Mutating an antibody Fv against a phage head closure protein

The antibody covers a face of the phage head closure protein made largely of strands and loops, with a helix at its edge. Hydrophobic and aromatic side chains lie mostly under the light chain, while a lysine-rich patch faces the heavy chain.

Target sequence: MAYHFNNKIEILGMKSMINDEGGFEEIETTIFKPWADIKTMRASEFEAMGFTVTSVLIRFIIRYRKGIELDHKVKYNGDMYKIESFENDDGKNHTITIFAKAFA

Starting Fv: VH: QVQLTESGPGLVAPSQSLSITCTVSGFSLTNYNVHWVRQPPGKGLEWLVVIEDDGDKSYNSALKSRLSISKDNSKSQVFLKMNSLQTDDTAMYYCARDGPQPYWGQGTTLTVSS VL: DIELTQSPATLSVTPGDSVSLSCRASQSVELFLHWYQQKSHESPRLLIKYVLLLMSGIPSRFSGSGSGTDFTLSINSVETEDFGMYFCQQKHRAPFTFGGGTKLEIK

Structure prediction before any mutation:
Amino acid sequence: MAYHFNNKIEILGMKSMINDEGGFEEIETTIFKPWADIKTMRASEFEAMGFTVTSVLIRFIIRYRKGIELDHKVKYNGDMYKIESFENDDGKNHTITIFAKAFA
Amino acid sequence: QVQLTESGPGLVAPSQSLSITCTVSGFSLTNYNVHWVRQPPGKGLEWLVVIEDDGDKSYNSALKSRLSISKDNSKSQVFLKMNSLQTDDTAMYYCARDGPQPYWGQGTTLTVSS
Amino acid sequence: DIELTQSPATLSVTPGDSVSLSCRASQSVELFLHWYQQKSHESPRLLIKYVLLLMSGIPSRFSGSGSGTDFTLSINSVETEDFGMYFCQQKHRAPFTFGGGTKLEIK
């Protein structure tokens, strides 16, 4: 299957920062900005995963990279997506598929 | 408390340049993308341009030779410029923030009249 | 550029009728298709994201369906406040084009 890594996305994670009062607070920070192919779920995948019409699951496919965690988020075209899972697609470090949930 | 307000010249002669400012409040331009959209009288919406939180830009393909966008994060302002105005550039011009919940300005009217 | 074609251009109905508005894309936009409502002298208001997700505060009589290139906005039992313009927008690929709109008007 041919991928088109022509969509810029951002992976965001929480980072501890020192606030103006000398304490720590957590802020969302861009970790990196990979190029992705973007696919929505096929109807059969949607049903097999048990999702309803109140949820939209989007696949962000990027070249392999370390450092992606389940508590990260994806930003694409101004919208935020919660990471539900990700996988090393063939176990050979070629691509990662990030399954992310869109909200209204 | 999120608010976007467009301000512009109102009336401009053909061949001149447009400069419109979007002043925002209730959010930081370093965290959100801002779009410009126009609507000619009695017609539909036409997407013009986006400036992203990090300053990256994307333009309407047909208009990109005449459009530019910039922002001043510290002043909470986004600037739209369009050169070589013609009468068919007459429209309501909106700025809008995207994100999980989008917000639109009230718009400002530009009339291009010879 | 991805062209969005909305039909019909005008739809005249009586309050209480149910209606469907069509949006067709020139190439697949996956599910990155959104619906806006615009009433006279107002800014556009986002109704539905990603084909089918109702925005907060939007009445449940509004719904969306479709995928790929063919999309539908449905209004079950139109109310008087629903009259106005409806636009689809794709946000799959820049430029993030709008459809030409459908005017929903009282018969």

Every structure and effect described here is computed, and none rests on a binding measurement. Numbering is sequential along each chain. Antibody residues are always marked heavy or light, and all others belong to the target. Each step mutates the best design so far and is compared with it.

1. Light Y50K lowers predicted affinity. This CDR-L2 tyrosine rests against target V56, Y81 and A102 and hydrogen-bonds to D79 and Y81. The lysine variant cannot be placed reliably. Lysine could in principle pair with D79, but it probably cannot replace the ring's packing.

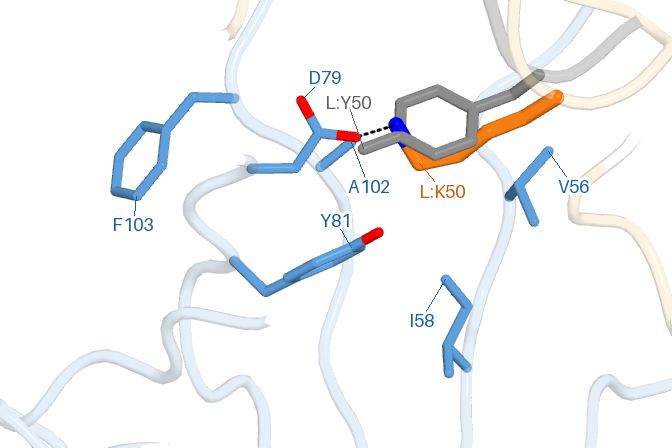
Light Y50K near target V56, D79, Y81 and A102, with the old side chain gray, the new one orange and target residues blue. These views use one predicted model apiece and draw its polar contacts as dashes; only those that persist from model to model count as bonds in the text.

2. Heavy D98E is computed to be unfavorable. The CDR-H3 aspartate sits against target G78, and with glutamate the binding geometry becomes uncertain. Since the charge is unchanged, the extra length is the likely problem.

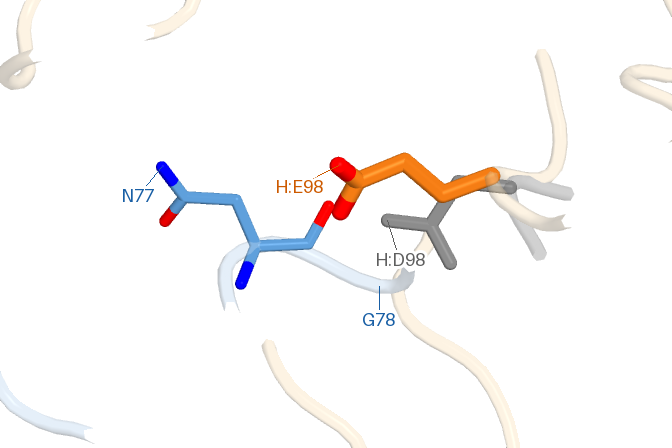
Heavy D98E beside target N77 and G78.

3. With light L31E, the modelled interaction gets weaker. The CDR-L1 leucine lies against target T40, whereas the mutant has no dependable placement. Partly burying a carboxylate strips away its water, a cost that may go unrepaid here.

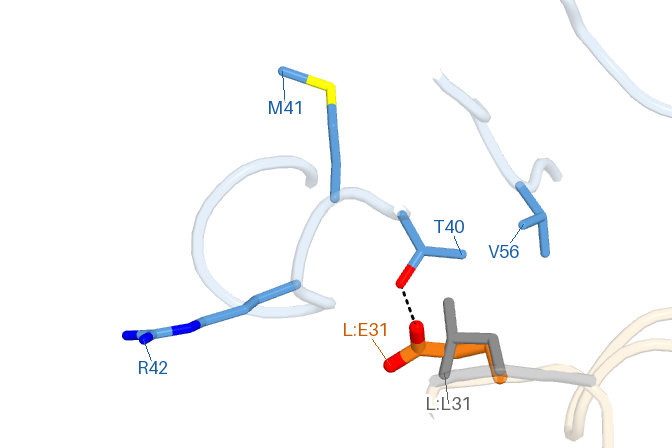
Light L31E with target T40, M41, R42 and V56.

4. Light E30G makes predicted affinity rise sharply and is carried forward. The CDR-L1 glutamate hydrogen-bonds to the side chain and backbone of target T40, which glycine only grazes. However, light F32 now packs against T40, and light K49 gains a hydrogen bond to the backbone of target F103. Removing the side chain may let the light chain settle more closely, outweighing the lost bonds.

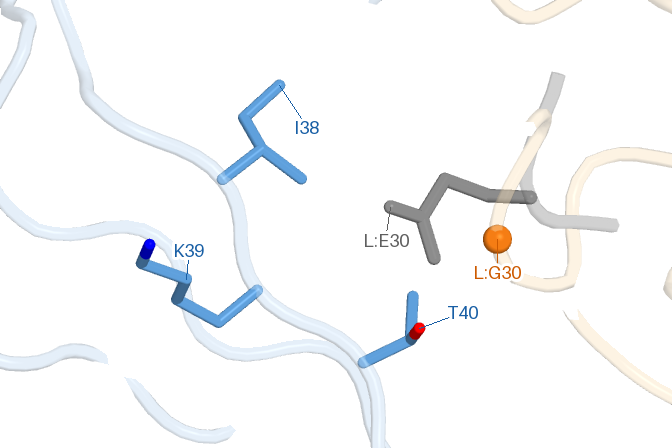
Light E30G next to target I38, K39 and T40.

5. Predicted affinity decreases with heavy D54Y. In CDR-H2, a salt bridge to target K8 gives way to packing on E10 and a hydrogen bond to T30. Farther off, light H92 gains a backbone hydrogen bond to target N77, but light K49 loses its bond to F103, light Y50 its packing on D79, and light L52 its contact with V56. The bulky ring may shift the whole Fv.

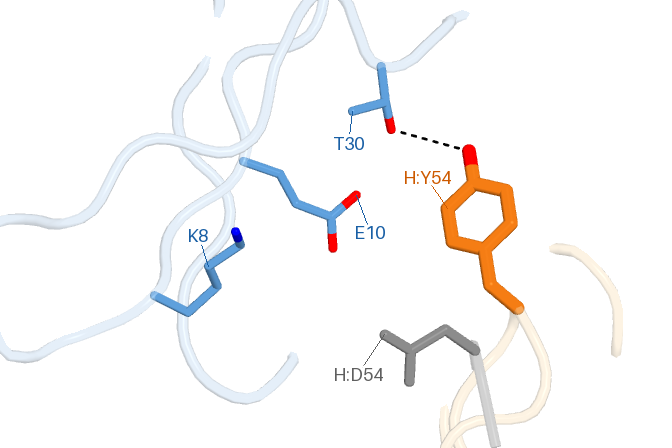
Heavy D54Y among target K8, E10 and T30.

6. Light L31F is predicted to be very harmful. In the best design so far, the leucine touches both target T40 and the helix residue F46. Phenylalanine yields no trustworthy model of the complex. It is also hydrophobic, so size or shape is the probable obstacle.

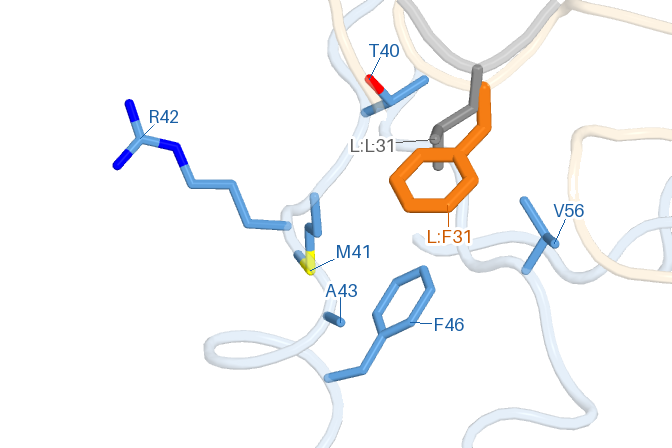
Light L31F near target T40, A43, F46 and V56.

7. After light F96T, predicted affinity falls steeply. The CDR-L3 phenylalanine leans on target N77, while threonine makes no lasting contact, and light Y50 also stops packing against target D79. The smaller side chain probably leaves a gap beside N77.

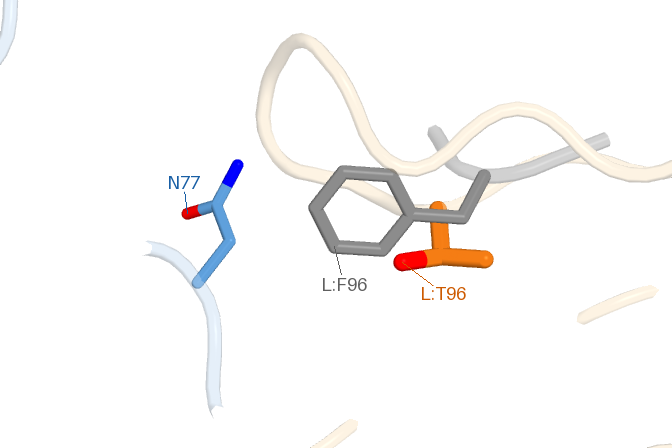
Light F96T beside target N77.

8. Heavy G99K is computed to be highly unfavorable. This CDR-H3 glycine forms a backbone-to-backbone hydrogen bond with target G78, and where the lysine variant sits is unclear. Such a close approach of two main chains may leave no room for a long side chain.

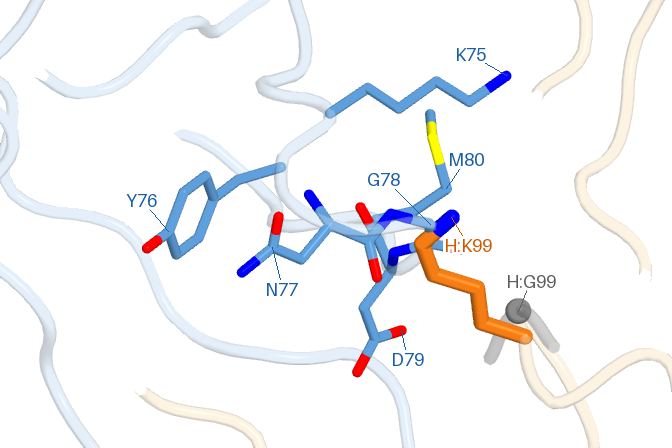
Heavy G99K, laid onto the earlier design's pose, with target K75 through M80.

9. Heavy D56S leaves predicted affinity about unchanged and is not kept. Serine gives up the aspartate's salt bridge to target K8. Heavy E52 and heavy D54 lose theirs to K8 too, and heavy G99 loses its bond to G78. Meanwhile, the light H92 backbone gains a hydrogen bond to target N77, and light R93 gains one to N6. Either the changes balance, or the K8 bridges contribute little.

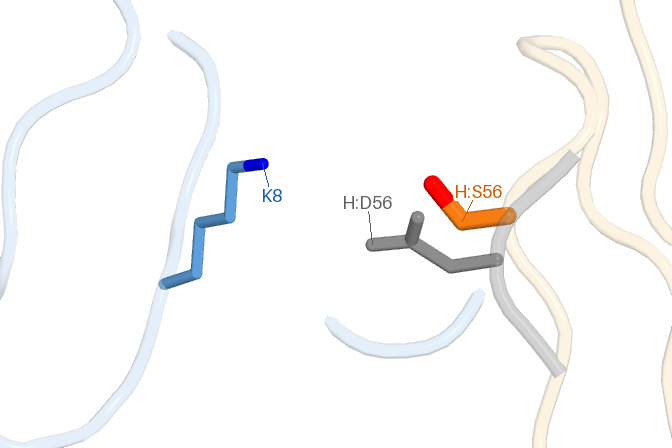
Heavy D56S next to target K8.

10. The modelled interaction gets much weaker with light L53Y. The CDR-L2 leucine lies along target T54, S55 and V56, but the tyrosine variant finds no convincing position. A long, rigid ring may fit this stretch less well than a compact, branched side chain.

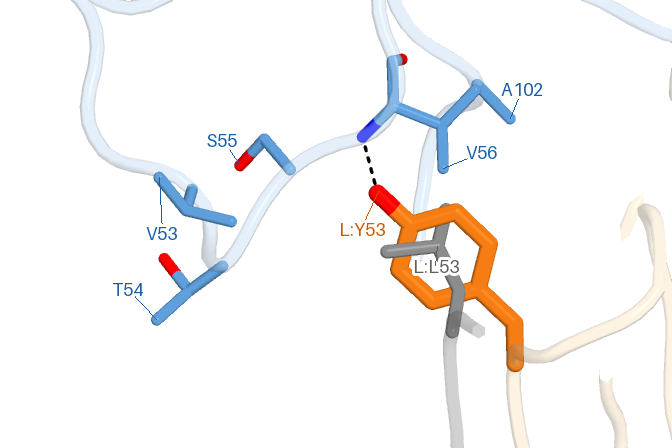
Light L53Y with target V53, T54, S55 and V56.

11. Heavy D53Q causes a large decrease in predicted affinity. The CDR-H2 aspartate forms a salt bridge with target K75 while lying near the like-charged E10. Neutral glutamine would remove both attraction and repulsion. The result suggests that the attraction matters more, though the mutant's structure is too uncertain to confirm this.

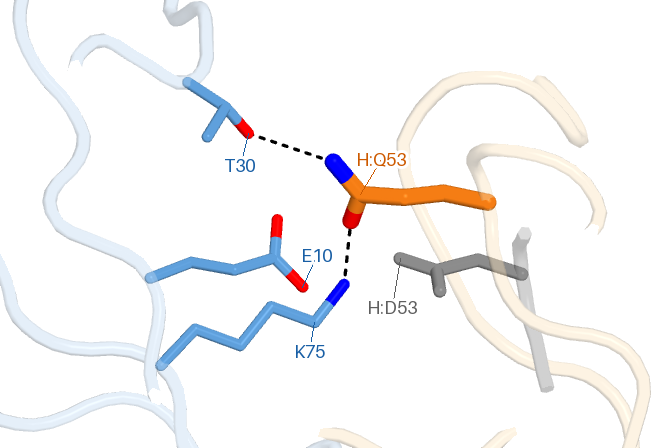
Heavy D53Q near target E10, T30 and K75.

12. Light L52Q is predicted to be strongly harmful. This CDR-L2 leucine nestles against target F46 and V56, and no reliable arrangement emerges with glutamine. A polar amide is presumably a poor partner for these nonpolar side chains.

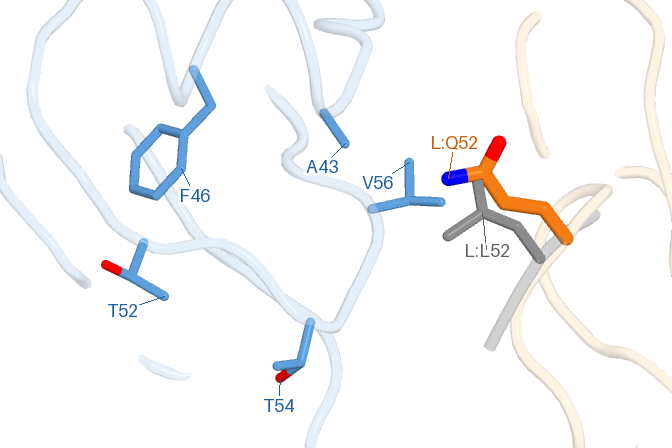
Light L52Q among target A43, F46, T54 and V56.

13. With light R93K, predicted affinity falls. Neither arginine nor lysine at this CDR-L3 position holds a stable contact with the target here, so the contacts do not explain the result.

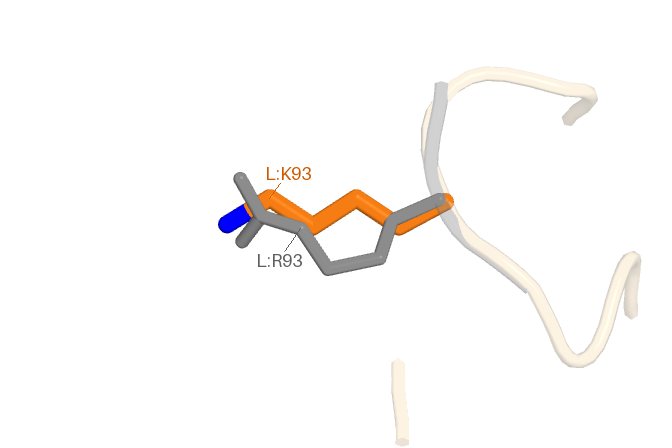
Light R93K, with no target residue close enough to be drawn.

14. Light Y50L weakens the modelled interaction. Leucine still touches target V56 and Y81, but loses the tyrosine's packing on I58, D79 and A102 and its hydrogen bonds to D79 and Y81. Light K91 gains a bond to the target N77 backbone, while light L53 leaves T54. Together with step 1, this suggests that the site suits a broad ring bearing a hydroxyl.

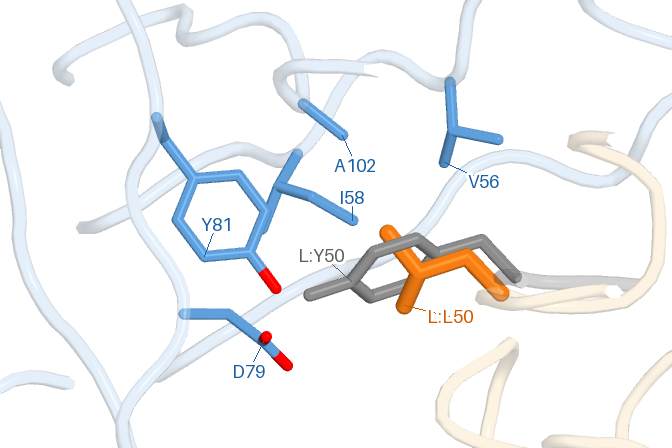
Light Y50L with target V56, I58, D79, Y81 and A102.

15. Predicted affinity decreases greatly with light L31Q. The leucine's packing against target T40 and F46 gives way to a poorly defined complex. Charged, aromatic and neutral polar replacements have each scored below leucine, which points to a need for moderate aliphatic bulk.

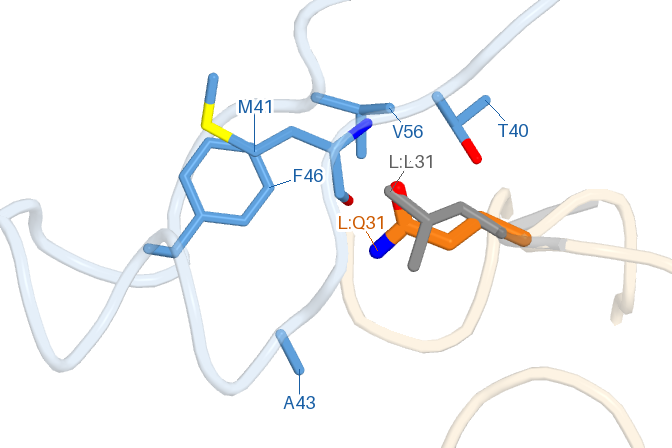
Light L31Q near target T40, M41, F46 and V56.

16. Light H92Y increases predicted affinity and is carried forward. The backbone of this CDR-L3 residue keeps its hydrogen bond to target Y76 and adds one to N77, and light R93 gains a bond to N6. Heavy E52 and heavy D54 lose their salt bridges to target K8, and heavy D54 comes near the like-charged E10. Because the tyrosine bonds through its backbone, its ring may help indirectly by positioning the loop.

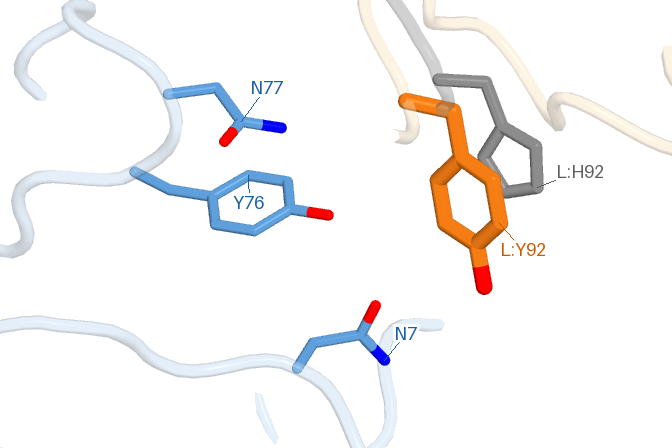
Light H92Y beside target N7, Y76 and N77.

17. Heavy N33Q is computed to be unfavorable. The CDR-H1 asparagine only brushes target N77 and G78, whereas glutamine packs against G78. The added contact does not explain the loss, although the longer side chain might crowd this loop.

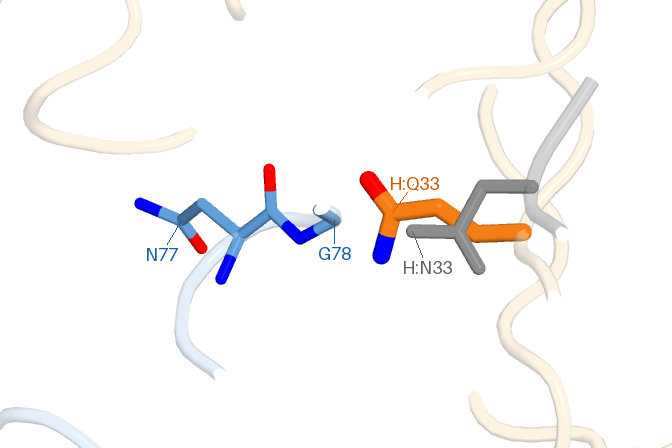
Heavy N33Q with target N77 and G78.

The best design overall carries light E30G/H92Y. Its predicted affinity is far higher than that of the starting Fv, and its interface is modelled with moderate confidence.

Final Fv: VH: QVQLTESGPGLVAPSQSLSITCTVSGFSLTNYNVHWVRQPPGKGLEWLVVIEDDGDKSYNSALKSRLSISKDNSKSQVFLKMNSLQTDDTAMYYCARDGPQPYWGQGTTLTVSS VL: DIELTQSPATLSVTPGDSVSLSCRASQSVGLFLHWYQQKSHESPRLLIKYVLLLMSGIPSRFSGSGSGTDFTLSINSVETEDFGMYFCQQKYRAPFTFGGGTKLEIK

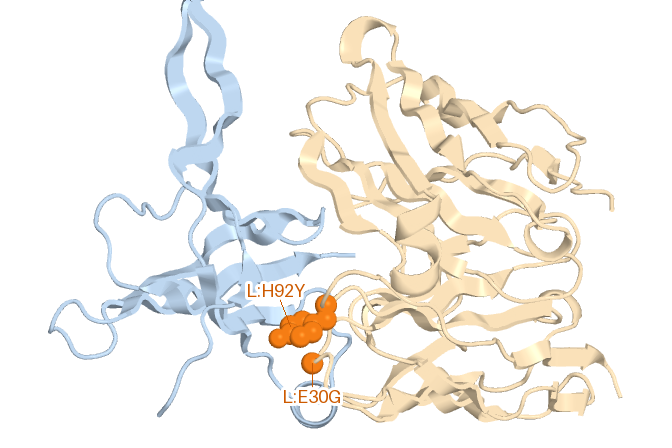
The whole final complex, with the target pale blue, the antibody pale orange and the light E30G/H92Y changes as orange spheres.

Against this target, the predictions favor closely fitted hydrophobic packing by the light chain. Leucines at light 31, 52 and 53 cover target T40, F46 and V53 through V56, while light F32 lies on I38, T40, I58 and Y76. Light 50 does best as tyrosine, which both packs and hydrogen-bonds, and framework residue light K49 pairs with target D79. Glycine is preferred to glutamate at light 30.

Around target Y76, N77 and G78, the models favor backbone hydrogen bonds from light K91, light Y92 and heavy G99, with the ring of light F96 and the short side chains of heavy N33 and heavy D98 alongside. At the charged patch, they favor aspartate at heavy 53 and heavy 54, facing target K75 and K33, whereas salt bridges to K8 appear dispensable.

The predictions argue against making the light-chain leucines polar or bulkier, removing the rings at light 50 and light 96, neutralizing heavy D53, or lengthening the side chains that face target G78.